An arginine on one strand of the target, a thioesterase domain-containing protein from Alicyclobacillus, lay within reach of both chains of the starting antibody Fv. Every structure and outcome described here was computed, and no binding was measured.

Target sequence: MRFILQPLDQFLGFQYQRLSSARVLILLQLKPIHFNSVGVVHGGIISTMVDVAMSNLVEADENGVQRAVTTDLHTTFVTGATGEMLAAEASIVKQGRRLMYAECEVRNDQDQLVARSVGTFFMKQTE

Starting design: VH: EVQLVESGGGLVQPGGSLRLSCAASGFTIDKYIMNWVRQAPGKGLEWVSYIISGTNRKYYADSVKGRFTISRDNAKNSLYLQMNSLRAEDTAVYYCARNPNEYNGEEHPGHWGQGTLVTVSS VL: DIQLTQSPSSLSASVGDRVTITCQASQDILDALNWYQQKPGKAPKLLIYDADKLETGVPSRFSGSGSGTDFTFTISSLQPEDIATYYCQQNFDKSSWTFGGGTKVEIK

Numbering is sequential along each chain, with H: and L: marking heavy- and light-chain residues of the binder and target residues left unprefixed. The arginine, R23, hydrogen-bonded to H:Y50 and lay against L:K94. The heavy chain also touched F3, Q15, Q17, L19, R107 and D111, while the light chain covered S21, A22, I92 and Q95. Each mutant was made from, and compared with, the best design so far, called the incumbent.

The first mutant, L:L30I, was predicted to be tolerated, scoring about level with the start. Leucine at this CDR-L1 position had rested on I92 and Q95, whereas isoleucine, which branches closer to the backbone, reached only I92. H:I52 meanwhile gained contact with L19. The starting design remained the incumbent.

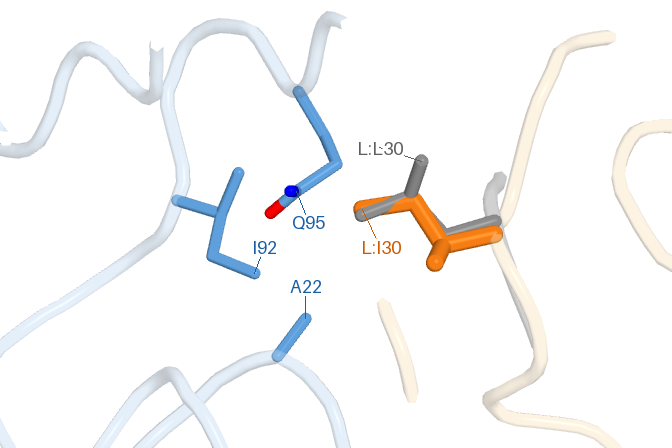
L:L30I near A22, I92 and Q95, with the old side chain in gray, the new one in orange and target residues in blue. In every panel, a dashed line is a polar contact in that particular model; the text goes by what most predictions agree on, which may be fewer bonds.

H:R57N/L:D31L/L:F92M/L:K94L was expected to be a far weaker binder, and no reliable complex emerged. In CDR-H2, H:R57 had formed a salt bridge with D111 and lain against R107 despite their like charges. L:D31 had grazed S21, while L:F92 and L:K94 in CDR-L3 had covered A22 and R23. Neutral asparagine could not supply the salt bridge, but the blame could not be assigned to one change.

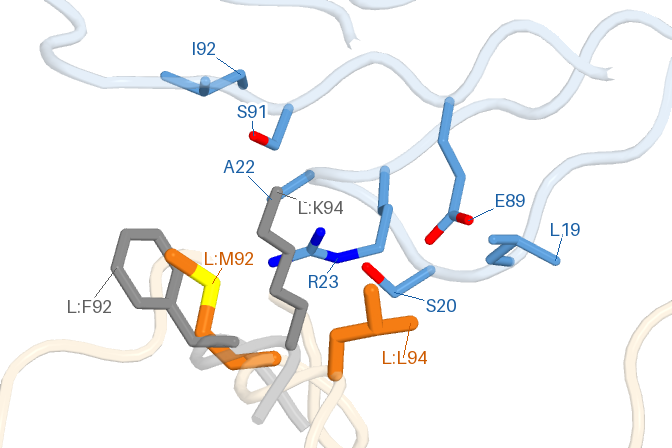
L:K94L and L:F92M, with target residues including A22, R23 and I92.

H:S53R/H:R57K/L:A32G scored far below the incumbent, again without a trustworthy pose. H:S53 had hydrogen-bonded to Q17, and the backbone of L:A32 to S21. A long arginine may have crowded the serine's place, and glycine may have loosened CDR-L1.

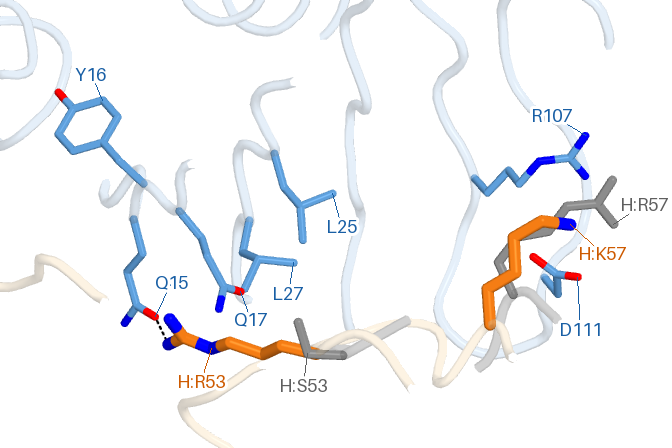
H:S53R and H:R57K, with target residues including Q17, R107 and D111.

H:I33L/H:T55N/H:R57K/H:N101W was expected to hurt. Leucine in CDR-H1 only brushed L19, where isoleucine had packed; H:N55 touched A87 instead of R107; and H:W101 lay on Q17 as asparagine had. H:K57 kept its positive charge near R107 but lost both the packing and the bridge to D111. It thus plausibly paid arginine's electrostatic cost without the compensation.

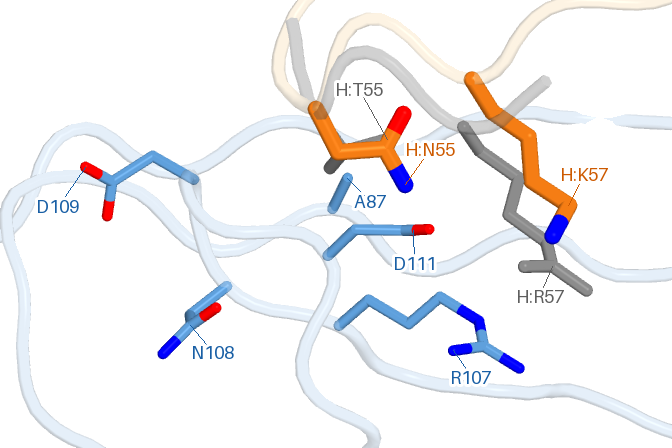
H:T55N and H:R57K, with target residues including A87, R107 and D111.

The single change H:N99E was predicted to be advantageous and became the incumbent. Neither side chain at this CDR-H3 position made steady contact with the target. Further along the loop, however, H:E102 gained packing on M1, a hydrogen bond to its backbone, and a backbone-to-backbone bond with R18. The glutamate probably acted indirectly, by influencing how the loop sat.

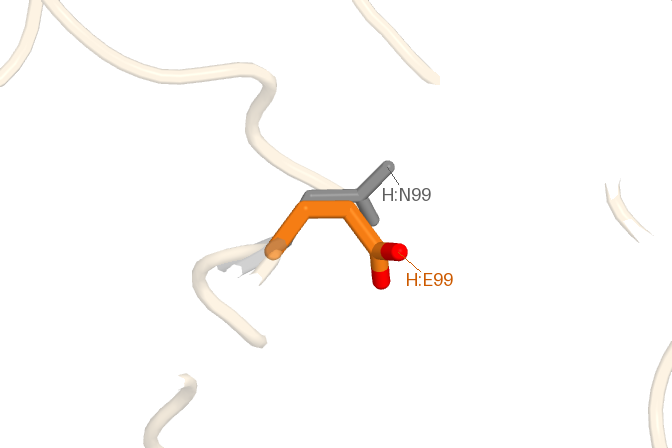
H:N99E, with no target residue close enough to be drawn.

H:Y103I/H:N104M scored above the incumbent and replaced it. Isoleucine kept the tyrosine's packing on Q17 but gave up its hydrogen bond to Q15. Methionine lost the asparagine side chain's bond to the Y16 backbone, yet preserved the main-chain pairing and packed on Y16 as well as Q15. H:K31 also lost its backbone bond to Q17. Better nonpolar fit at the tip of CDR-H3 may have outweighed these polar losses.

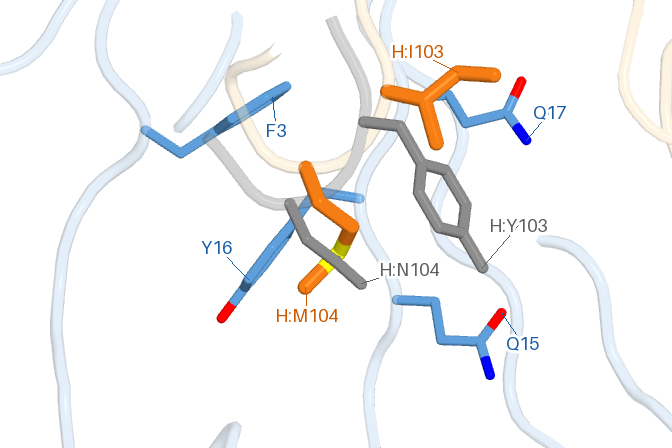
H:N104M and H:Y103I beside F3, Q15, Y16 and Q17.

H:I33L/H:M104N/L:L30F was expected to help, and all three changes were carried forward. Phenylalanine spread over S21 and A22 in addition to I92 and Q95, and the restored asparagine again bonded to the Y16 backbone, although H:L33 made only glancing contact with L19. Hydrogen bonds appeared from H:K31 to Q17, H:E107 to M1 and L:D50 to S21, while L:D31 lost one to S21. The broader ring and the added bonds were both plausible contributors.

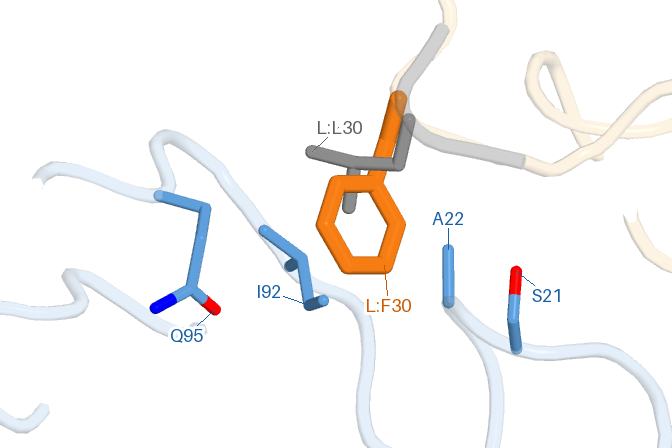
L:L30F beside S21, A22, I92 and Q95.

H:R57Y/H:I103Y/L:D50T/L:F92M was predicted to be severely damaging. H:Y57 packed on A87 and R107 and bonded to the R107 backbone, but the D111 salt bridge was gone. H:Y103 found no steady partner, threonine in CDR-L2 lost the aspartate's bond to the S21 backbone, and L:M92 still covered A22. L:D31 regained its bond to S21, but H:K31 lost its bond to Q17 and H:E102 let go of M1. Relieving the like-charge pairing evidently did not offset the rest.

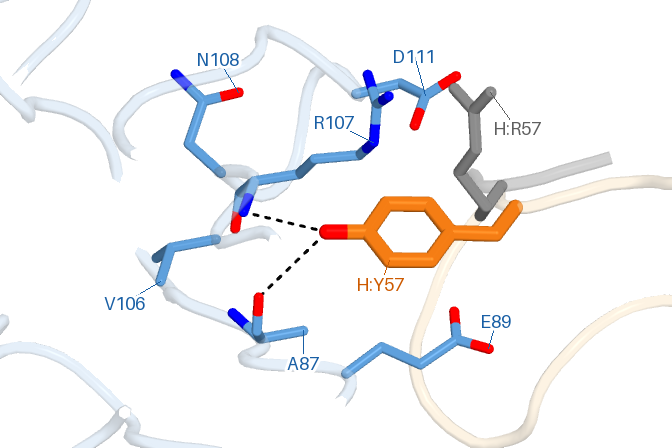
H:R57Y, with target residues including A87, R107 and D111.

On its own, H:I52R scored below the incumbent. Isoleucine in CDR-H2 had packed on L25; arginine instead lay against L19 and E89, forming a salt bridge with the latter. H:Y50, however, lost its hydrogen bond to R23. The new ion pair may have been worth less than the contacts it displaced.

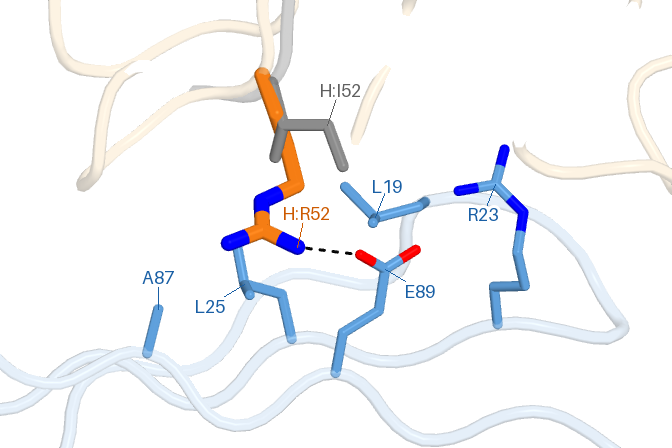
H:I52R among L19, R23, L25, A87 and E89.

H:I52R/L:F30I was likewise expected to be a weaker binder. This time arginine bridged to E89 while keeping contact with L25, and H:T55 gained packing on A87, N108 and D109. But L:I30 touched only I92, H:E107 lost its bond to M1, and the bond between H:Y50 and R23 was again missing, a possible cost shared with the previous mutant.

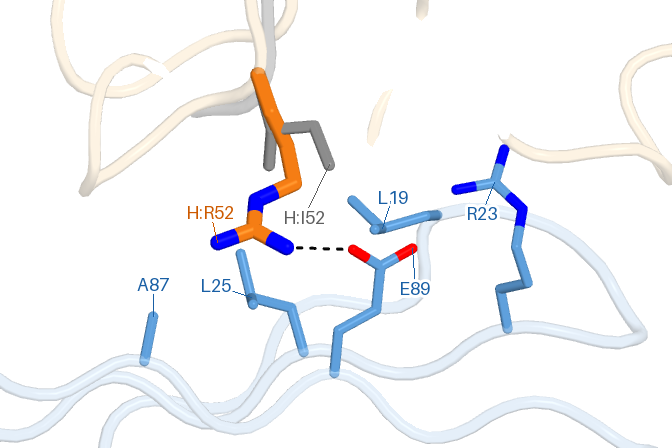
H:I52R, from the mutant also carrying L:F30I, near R23, L25 and E89.

L:F92Y was expected to hurt greatly. The ring still covered A22, and the tyrosine added a hydrogen bond to the backbone of I92, so the contacts did not explain the result. Burying a hydroxyl can cost more than its bond repays, but that remained conjecture here.

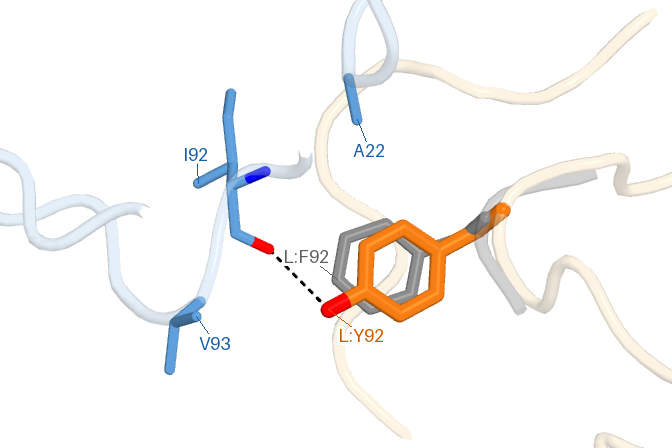
L:F92Y beside A22, I92 and V93.

H:L33S/H:R57D/H:N104Y/L:F92I scored far below the incumbent and could not be placed confidently on the target. It shortened the side chain near L19, reversed the charge facing D111, and replaced both the asparagine bonded to Y16 and the ring over A22. Aspartate might have suited R107 but would be expected to repel D111.

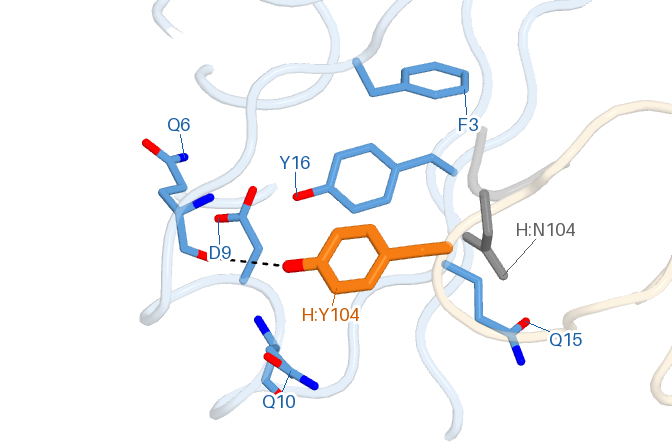
H:N104Y, with target residues including F3, Q15 and Y16.

H:E102F/H:N104W/L:D50N/L:K94A was predicted to be highly damaging, with no dependable pose. H:E102 had packed on M1, F3 and R18, bonded to the M1 backbone and formed a salt bridge with R18. Large rings here and at H:104 may have disturbed the loop's backbone pairing with the target strand. The light-chain changes also altered the partners of S21 and R23.

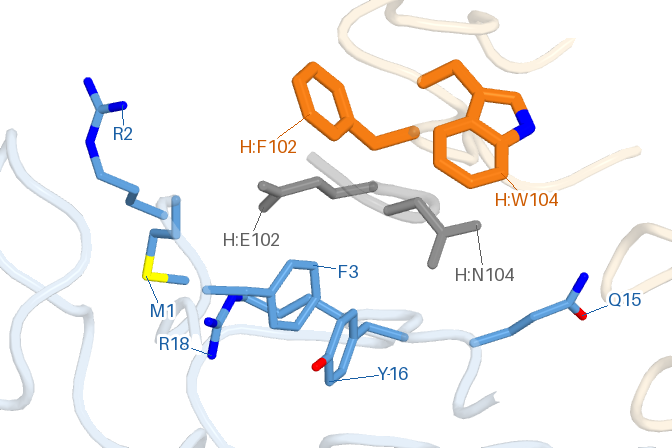
H:E102F and H:N104W, laid onto the earlier design's pose, near M1, F3, Y16 and R18.

H:G54A/H:N104L/H:E107N was expected to bind much more weakly, and its position on the target was uncertain. H:G54 had just reached M85, while H:N104 and H:E107 had bonded to the backbones of Y16 and M1. Leucine's lack of a polar group was hardly a full explanation, since methionine had been accepted there. Losing glycine's flexibility or the glutamate could also have mattered.

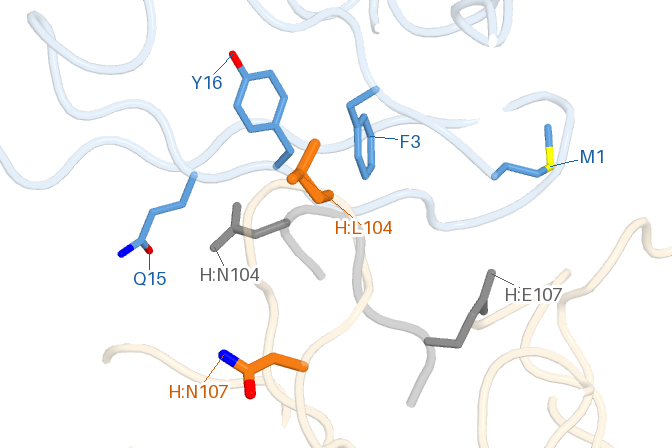
H:N104L and H:E107N near M1, F3, Q15 and Y16.

H:I52R/L:I29V/L:F30I/L:W97Y was predicted to be advantageous and became the incumbent. H:R52 packed on L25 and bridged to E89, and L:I30 reached both I92 and Q95, though no longer S21 or A22. Where tryptophan in CDR-L3 had only skimmed R23, tyrosine hydrogen-bonded to it; the L:N91 backbone joined in, and H:Y50 kept its bond. H:T55 gained packing on D109 and H:N101 on Q17, while H:E107 lost its bond to M1.

Because H:I52R/L:F30I had scored below the same incumbent, the reversal belonged to adding L:I29V/L:W97Y. Position L:29 had no steady target contact before or after, making the tyrosine the likelier cause, although the two were never separated.

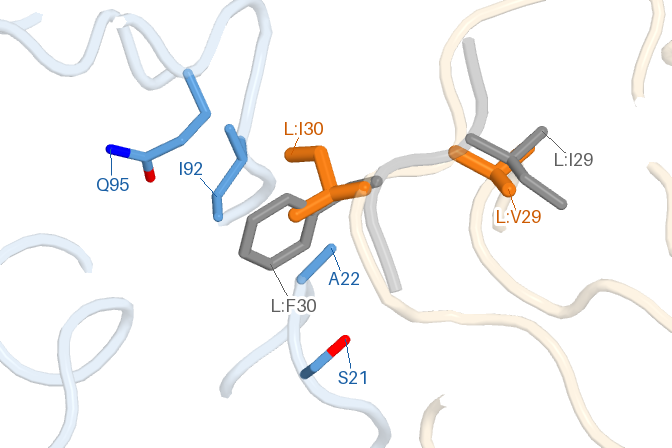
L:F30I and L:I29V near S21, A22, I92 and Q95.

H:E102M/H:I103Y was predicted to be tolerated but did not displace the incumbent. Methionine gave up the R18 salt bridge and the bond to M1, yet retained packing on M1 and F3 and the backbone pairing with R18. Tyrosine stayed on Q17 and bonded to Q15, perhaps compensating. Contact with L19 passed from H:L33 to H:R52.

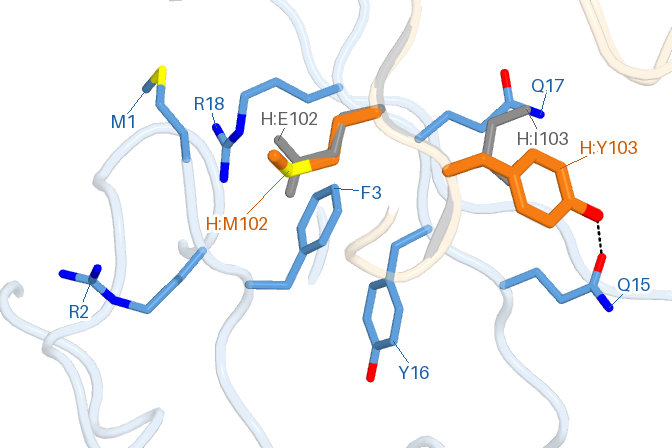
H:E102M and H:I103Y, with target residues including M1, F3, Q15, Q17 and R18.

L:N91G scored below the incumbent. The backbone bond to R23 survived, and H:L33 lost its packing on L19, though the previous mutant had lost that too without penalty. The asparagine may therefore have helped to hold CDR-L3 in shape.

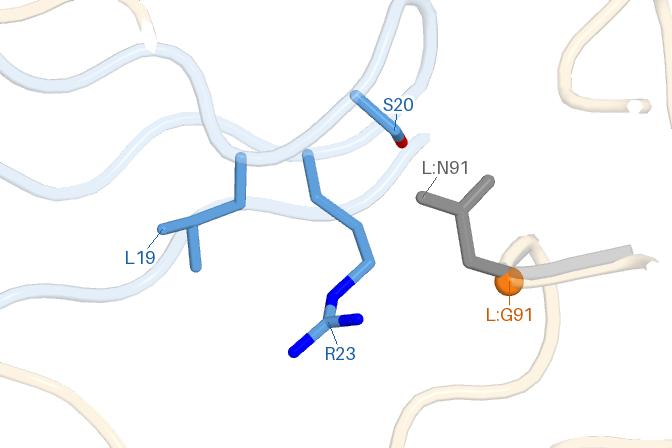
L:N91G near L19, S20 and R23.

The best design overall carried H:I33L/H:I52R/H:N99E/H:Y103I/L:I29V/L:L30I/L:W97Y relative to the start. Its interface was modelled with confidence, and it was expected to be a far stronger binder than the starting Fv.

Final design: VH: EVQLVESGGGLVQPGGSLRLSCAASGFTIDKYLMNWVRQAPGKGLEWVSYIRSGTNRKYYADSVKGRFTISRDNAKNSLYLQMNSLRAEDTAVYYCAREPNEINGEEHPGHWGQGTLVTVSS VL: DIQLTQSPSSLSASVGDRVTITCQASQDVIDALNWYQQKPGKAPKLLIYDADKLETGVPSRFSGSGSGTDFTFTISSLQPEDIATYYCQQNFDKSSYTFGGGTKVEIK

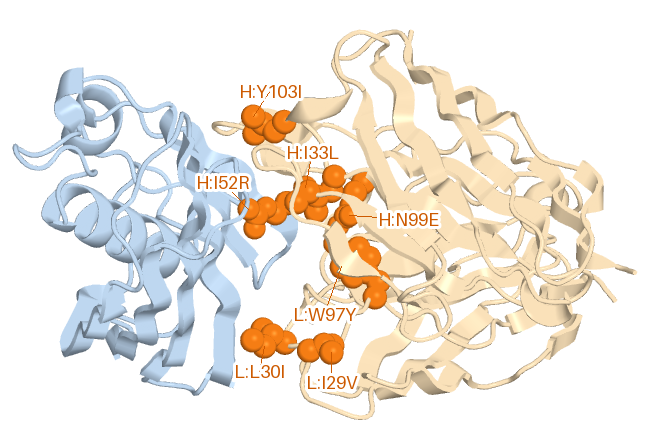
The whole final complex, with the target in pale blue, the binder in pale orange and side chains that differ from the start as orange spheres.

The predictions favored surrounding R23 with hydrogen-bond partners: tyrosines at H:50 and L:97 and the backbone of L:N91, with L:K94 alongside bridging to E105. Arginine at H:52, facing E89, was favored only when that network was present. They also favored pairing the CDR-H3 backbone with Y16 and R18, apparently supported by glutamate at H:99. Glutamate or methionine served at H:102, isoleucine or tyrosine at H:103, and asparagine or methionine at H:104, while H:K31, H:S53 and H:N101 bonded to Q17. Hydrophobic side chains suited H:33 over L19 and L:30 over I92 and Q95, with L:A32 and L:D50 bonding to S21.

The clearest changes to avoid were tyrosine for the phenylalanine at L:92 and glycine at L:91, each predicted to hurt on its own. Every mutant that replaced H:R57, the partner of D111, or put an aromatic residue at H:104 also fared poorly, though always in company with other changes. A new hydrogen bond or salt bridge did not by itself ensure a better prediction, so each had to be weighed against what happened across the rest of the interface.